Target, the bacterial Holliday junction branch migration subunit RuvA: MIAYLHGELKTKSSEQIVIDIHGVGYLVFIPLSTFYQLPEVGKEVRLFISTVIRDSSWQLFGFCSIEEKELFELMLGVSKIGPRLARNILSHISAEELRLAILSQDVARVRSVPGIGDKTARRLILELKDKVFPKRENANSITAAGSTGQKQTTEGEEAKRPEVWLSDRDRVASDAVEALISLGYSRLQAERAVNQVFFGAGEQLSIEELIKKALNRLAG

Starting design, a 65-residue minibinder: SFMDRFAGQDLTYYELDYKLSVLERWFAKKRERYRRGNISEREYRAAYRAYLRDYAQVARAQAAQ

In silico complex, binder last:
Amino acid sequence: MIAYLHGELKTKSSEQIVIDIHGVGYLVFIPLSTFYQLPEVGKEVRLFISTVIRDSSWQLFGFCSIEEKELFELMLGVSKIGPRLARNILSHISAEELRLAILSQDVARVRSVPGIGDKTARRLILELKDKVFPKRENANSITAAGSTGQKQTTEGEEAKRPEVWLSDRDRVASDAVEALISLGYSRLQAERAVNQVFFGAGEQLSIEELIKKALNRLAG
Amino acid sequence: SFMDRFAGQDLTYYELDYKLSVLERWFAKKRERYRRGNISEREYRAAYRAYLRDYAQVARAQAAQ
């Protein structure tokens, strides 16, 4: 899976961009909130990335903040919410406003998004209220796009704190690997099994489901 | 002996599934306490790692059935 992209912005539109990294052009779908924060074409850009697998295709979705990526991935776990609708929600409600609406169960706020009906708004709130938390002590101090002007983020500190750069989905994958390592599997075995489960899944998996499916692949 | 074979297989799976449900409920209480600010992030992450280790151990036992 791709956790982030850092490269040159080659094209941009309100719905998608191309990021060039050493001659590889990545097509990335974005919400309007990310579009308005992008630099001019030709400038350096860093985005948090969610990889979405549907049928026989892979799509990359990009975000200026880890909070947006986290909410996007949580919404993909909600029945009747696909990546197009999740992107549309983030185009009309900020990540902070959406988190507050979920925690306060503000159906009217979520319904305000074009394409969201009452049933979908209530389902989103119901299914996410136990998965969305008050701001963490460290999570809100760091944004990928807002801090790209500084090269003072050292490789050593980022290596010591990979969770700062990762969404909950990426953290779930890392945590599943560590759980498998604790059972005696090698890191290579664990990573391969977890990645194979992600490649085979068209939806977001709970960490419990991921562990079970990875264990089945390691047994086989 | 035929009924014993099926009963033993079902009971073992049911027992492991019950243990998973107990683990899930235990961790749900830890998550709620973290949400309310009653335990630190350090304590929550330690509980999370312990939960995942124990979950994976039981899940591996289920996969061997």

The starting binder met a mostly helical site through its helix 3. Binder Tyr48 and Tyr51 hydrogen-bonded to target Asp175 and Glu208, while binder Leu52, Ala56 and Arg60 lay against a nonpolar surface formed by target Ile207, Leu183 and Leu215. All structures and outcomes here were predicted, not measured. Each variant was built on the baseline, the best design up to that point.

## Variant 1: L52F

Binder Leu52 rested against target Asp175 and Ile207. The predicted outcome of L52F was a large loss of binding. No reliable pose emerged, perhaps because the rigid aromatic ring did not fit the space leucine had filled.

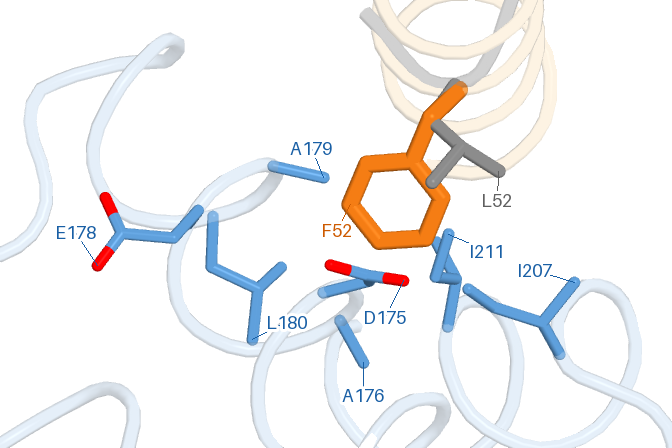
L52F overlaid on the earlier pose near target Asp175 and Ile207, with the old side chain gray, the new one orange and target residues blue. Each close-up shows one of several predicted models, with close polar atoms joined by dashes; the discussion ignores those that don't recur across predictions.

## Variant 2: F27M, Y34F, R60A

Binder Phe27 and Tyr34 had no stable target contact; Arg60 hydrogen-bonded to the target Leu183 backbone and lay against Leu183 and Leu215. The variant was predicted to bind about as tightly as the baseline and was not kept. Ala60 retained only the Leu215 contact, in a different pose that may have offset the missing hydrogen bond.

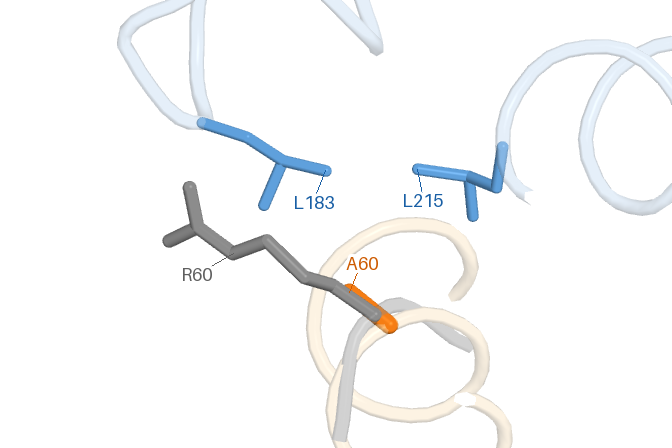
R60A near target Leu183 and Leu215, with the old binder overlaid on the new pose.

## Variant 3: A63S

Binder Ala63 grazed target Asn216. With A63S installed, the design was predicted to be an equivalent binder, and the baseline stood. The pose shifted, but serine also just brushed Asn216, suggesting that its hydroxyl added little at this edge.

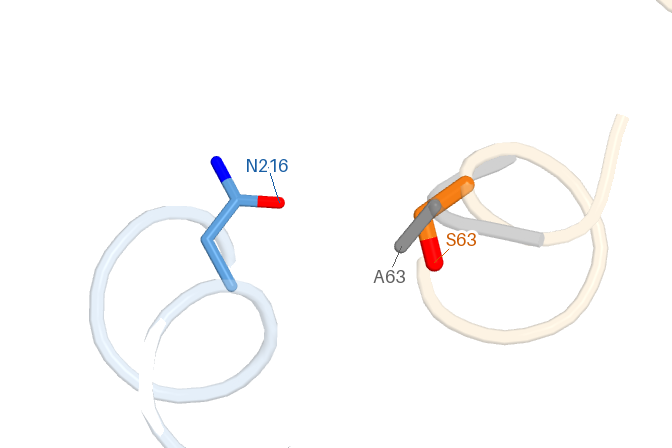
A63S beside target Asn216.

## Variant 4: K19P, E43Q, R60L

Of these binder positions, only Arg60 steadily engaged the target, at Leu183 and Leu215. Together the replacements decreased predicted affinity, and the pose was uncertain. Proline may have disrupted helix 2, and a leucine side chain cannot donate arginine's hydrogen bond, but the effects were not separated.

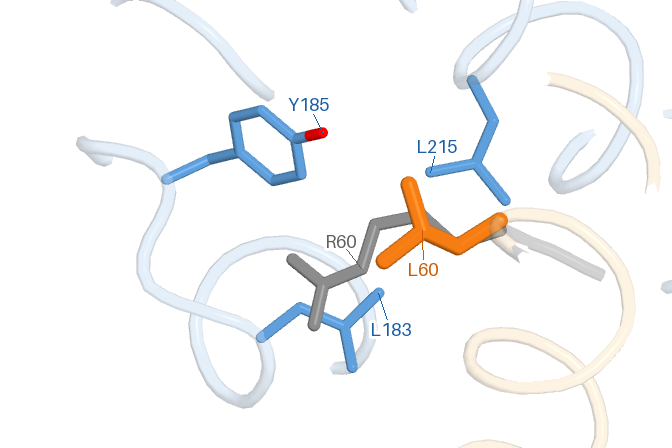
R60L overlaid on the earlier pose near target Leu183, Tyr185 and Leu215.

## Variant 5: L52M

Methionine replaced binder Leu52, which touched target Asp175 and Ile207. The computed outcome was a loss of binding, with no dependable pose. Since both side chains are nonpolar, leucine's compact, branched shape probably mattered.

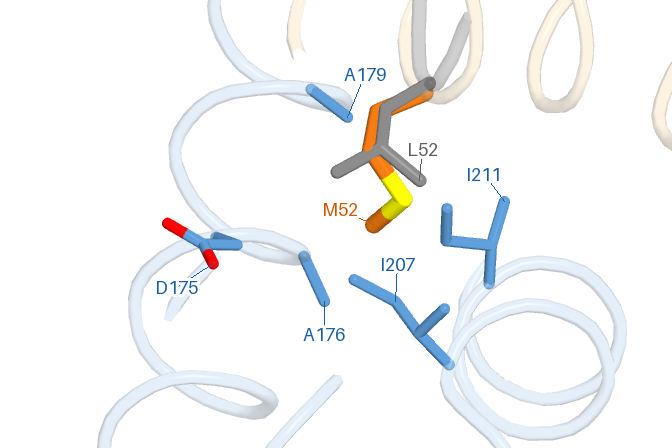
L52M overlaid on the earlier pose near target Asp175, Ile207 and Ile211.

## Variant 6: E24I

Binder Glu24, in helix 2, made glancing contact with target Glu208. The E24I complex was modelled as about as tight as the baseline, which stayed in place. The binder took a different pose with no steady partner for Ile24, so the original contact seemed dispensable.

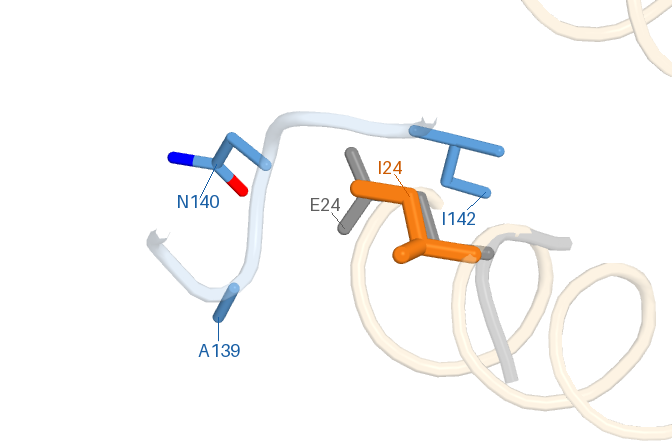
E24I near target Ala139, Asn140 and Ile142, with the old binder overlaid on the new pose.

## Variant 7: W26R

Binder Trp26, in helix 2, had no lasting contact with the target. With W26R installed, the design was predicted to be a superior binder and became the baseline. Arg26 found no steady partner either, but the pose shifted and binder Arg60 gained packing against target Tyr185. The benefit may have been indirect, as contacts at position 26 did not explain it.

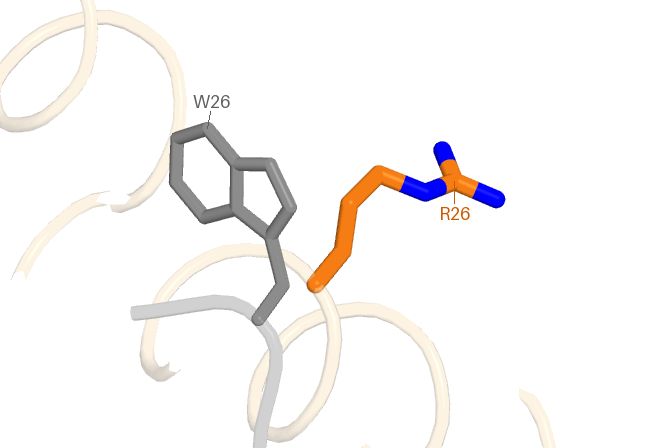
W26R, with no target residue close enough to be drawn.

## Variant 8: R60L

Binder Arg60 now lay against target Leu183, Tyr185 and Leu215 and still hydrogen-bonded to the Leu183 backbone. R60L decreased predicted affinity. In a shifted pose, Leu60 touched both target leucines but lost Tyr185 and the hydrogen bond. Arginine's reach and polar tip probably helped in this arrangement, although alanine had been tolerated in variant 2's different pose.

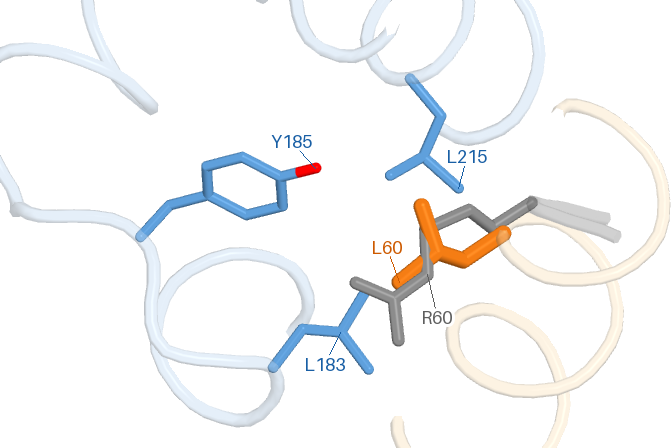
R60L near target Leu183, Tyr185 and Leu215, with the old binder overlaid on the new pose.

## Variant 9: L52M

Binder Leu52, still against target Asp175 and Ile207, was replaced again, now alongside Arg26. The predicted outcome was a large loss of binding. Met52 touched the same residues, so the contacts did not explain the drop; a poorer fit or the cost of ordering a flexible chain might have contributed.

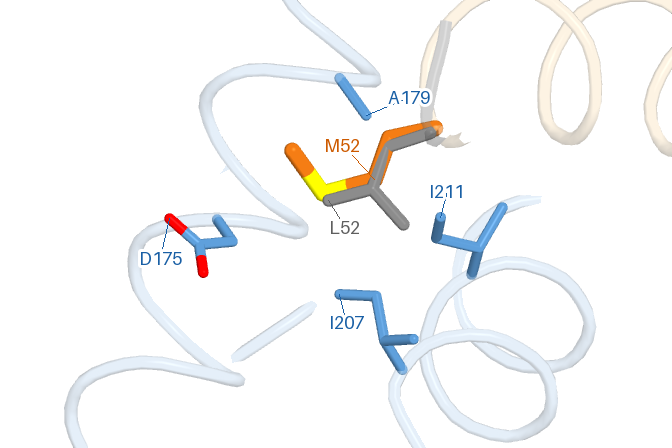
L52M among target Asp175, Ala179, Ile207 and Ile211.

## Variant 10: Y51F, Y55E, R60S

Binder Tyr51 hydrogen-bonded to target Glu208, binder Tyr55 lay across target Glu208 and Lys212, and binder Arg60 held the target Leu183 backbone. The variant was predicted to bind far less tightly than the baseline and could not be placed reliably. The replacements removed Tyr51's hydroxyl and Arg60's reach and probably put a negative charge near Glu208. Any of these could have contributed.

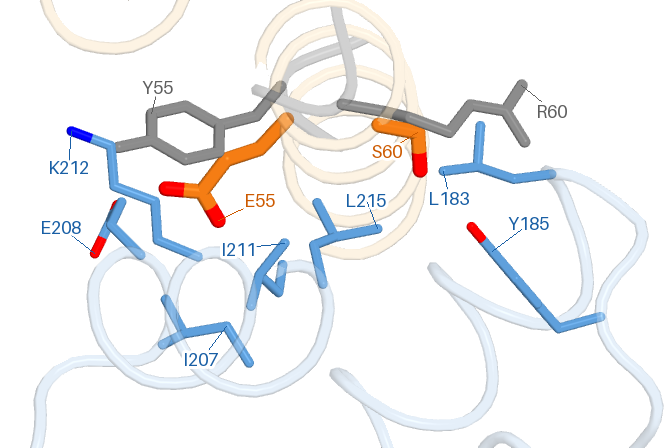
Y55E and R60S overlaid on the earlier pose near target Leu183, Glu208, Lys212 and Leu215.

## Variant 11: E24D

Binder Glu24 still only skimmed target Glu208. With E24D installed, the design was predicted to be a far inferior binder. The pose shifted, and Asp24 had no stable contact. Losing so slight a contact hardly explained the result, especially as isoleucine had been tolerated earlier; aspartate's low helix propensity may have unsettled helix 2.

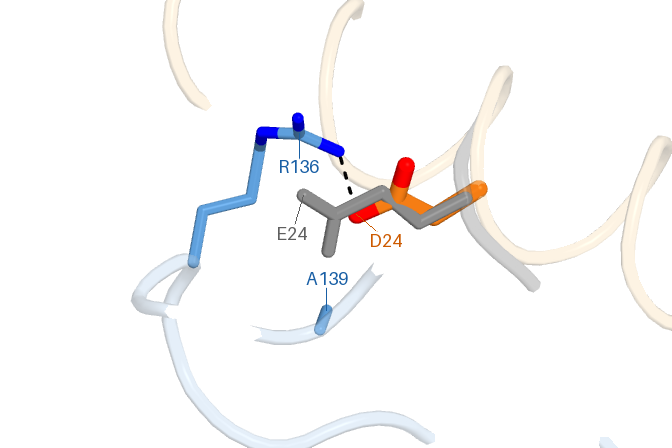
E24D near target Arg136 and Ala139, with the old binder overlaid on the new pose.

## Variant 12: A7E, K19L, Y48K

Binder Ala7, in a loop, and Lys19, in helix 2, lacked steady target contacts; Tyr48 hydrogen-bonded to target Asp175. The replacements greatly increased predicted affinity, and all three entered the baseline.

The pose shifted. Binder Leu19 packed against target Leu103, and binder Lys48 formed a salt bridge with target Asp175, though near the like charge of target Arg171. Glu7 had no steady partner. Binder Arg5 gained a salt bridge to target Glu97 and packing against Leu100 and Ser104. A nonpolar residue at 19 plausibly helped seat helices 1 and 2 on this second patch, but no replacement was tested alone.

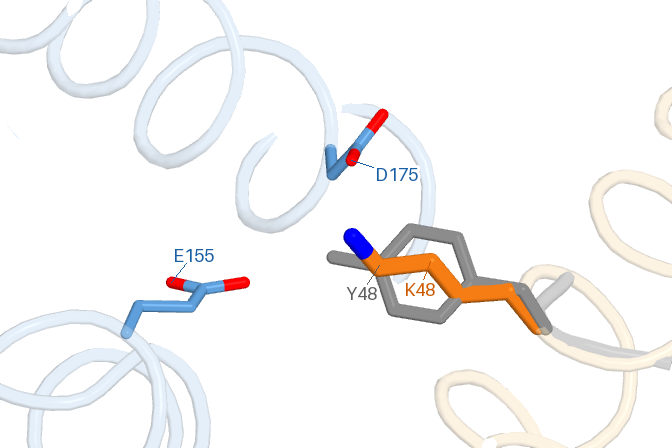
Y48K near target Glu155 and Asp175, with the old binder overlaid on the new pose.

## Variant 13: F2N

Binder Phe2, in helix 1, lightly touched target Leu100. The computed outcome of F2N was a large loss of binding. Asn2 made no steady contact, and in the shifted pose binder Arg5 traded its Glu97 salt bridge and its Leu100 and Ser104 packing for hydrogen bonds to target Ser104 and Gln105. The phenyl ring may have helped position helix 1.

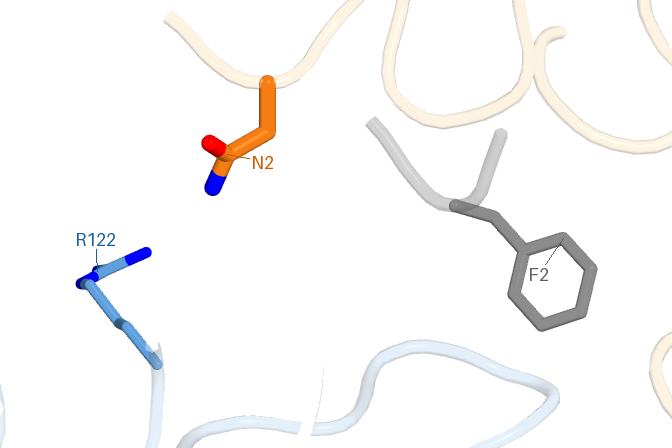
F2N near target Arg122, with the old binder overlaid on the new pose.

## Variant 14: E15I, E24M, Q57G

Binder Glu15 lay against target Leu103 and Phe133, Glu24 now formed a salt bridge with target Lys151, and Gln57 touched target Leu183. The modelled complex was far less tight than the baseline. Ile15 lost its contacts, Met24 moved to target Glu208, and Gly57 scarcely reached Leu183. Binder Arg5 also lost its Glu97 bridge as the pose shifted. Lost charge pairs and a helix-weakening glycine were both plausible causes.

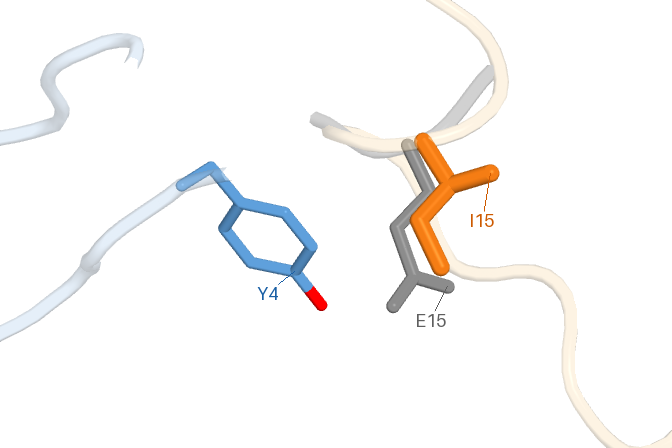
E15I near target Tyr4, with the old binder overlaid on the new pose.

## Variant 15: Q9V, K48Y, A64R

Binder Gln9 touched target Ser104 and Gln105, Lys48 paired with target Asp175, and Ala64 had no steady partner. With these replacements, the design was predicted to be an equivalent binder and was not kept. Val9 only brushed the target, Arg64 stayed unengaged, and Tyr48 restored the hydrogen bond to Asp175. This suggested that either residue could serve at 48, and that lysine alone was unlikely to explain variant 12's gain.

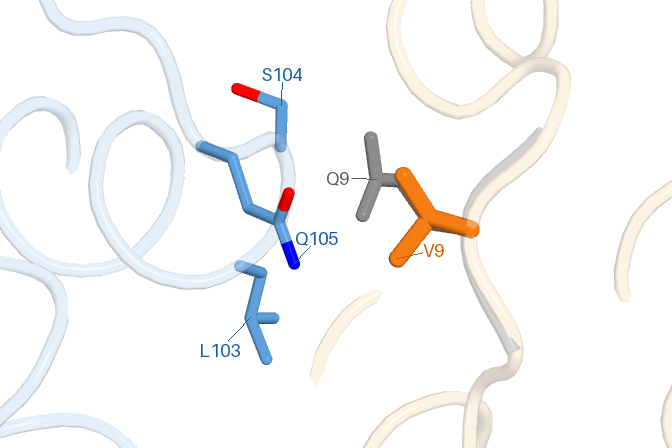
Q9V beside target Leu103, Ser104 and Gln105.

## Variant 16: F6L, L19N, L52M

Binder Phe6 covered target Leu100, Leu103 and Ser104, Leu19 touched target Leu103, and Leu52 touched target Ile207. The replacements sharply decreased predicted affinity. In a different pose, Leu6 and Asn19 had no stable contacts, while Met52 reached target Asp175, Ala176, Ile207 and Ile211. Lost packing around Leu103 probably hurt, though L52M had also been unfavorable alone.

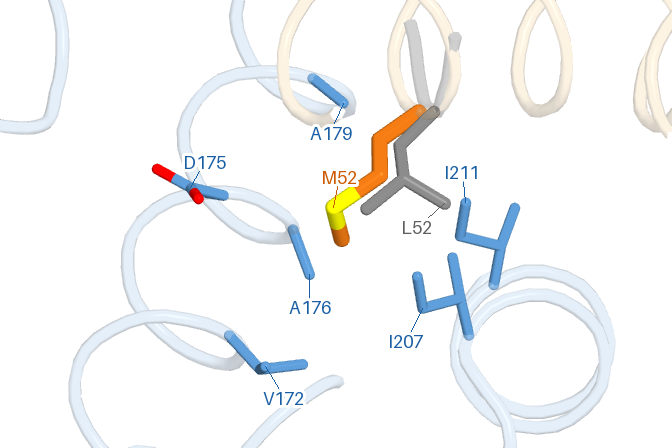
L52M near target Asp175, Ala176, Ile207 and Ile211, with the old binder overlaid on the new pose.

## Final design

Variant 12, carrying A7E, K19L, W26R and Y48K, was the best design and was predicted to bind far better than the start.

Final sequence: SFMDRFEGQDLTYYELDYLLSVLERRFAKKRERYRRGNISEREYRAAKRAYLRDYAQVARAQAAQ

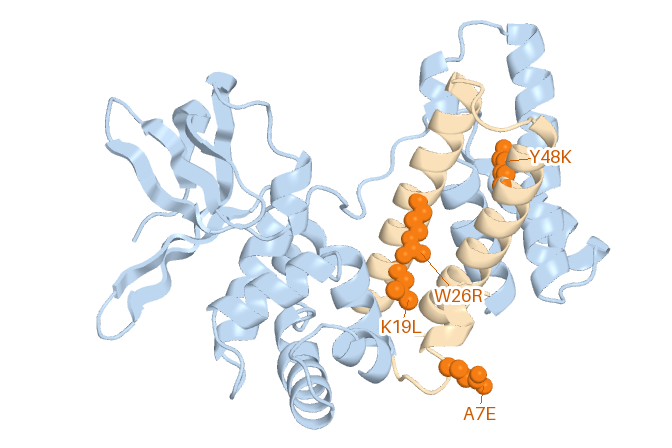
The final complex, with the target pale blue, the binder pale orange and side chains that differ from the start as orange spheres.

## What the predictions favored

The predictions favored a binder spanning two target patches. On the first, binder helix 3 did best with leucine at 52 against target Ile207, lysine or tyrosine at 48 for target Asp175, and arginine at 60 reaching the target Leu183 backbone and Tyr185. Binder Tyr51 and Tyr55 covered target Glu208 and Lys212, though neither was tested alone.

On the second, the favored design set nonpolar binder residues, including Phe6 and Leu19, over target Leu100 and Leu103. Binder Arg5, Arg25 and Arg26 formed salt bridges with the acidic rim of target Glu96, Glu97 and Asp106. Elsewhere, binder Glu24 paired with target Lys151.

In the binder, the predictions disfavored phenylalanine or methionine at 52, leucine at 60, aspartate at 24 and asparagine at 2. The last two replaced residues that hardly touched the target at the time, so a light contact did not mean a position was free to change.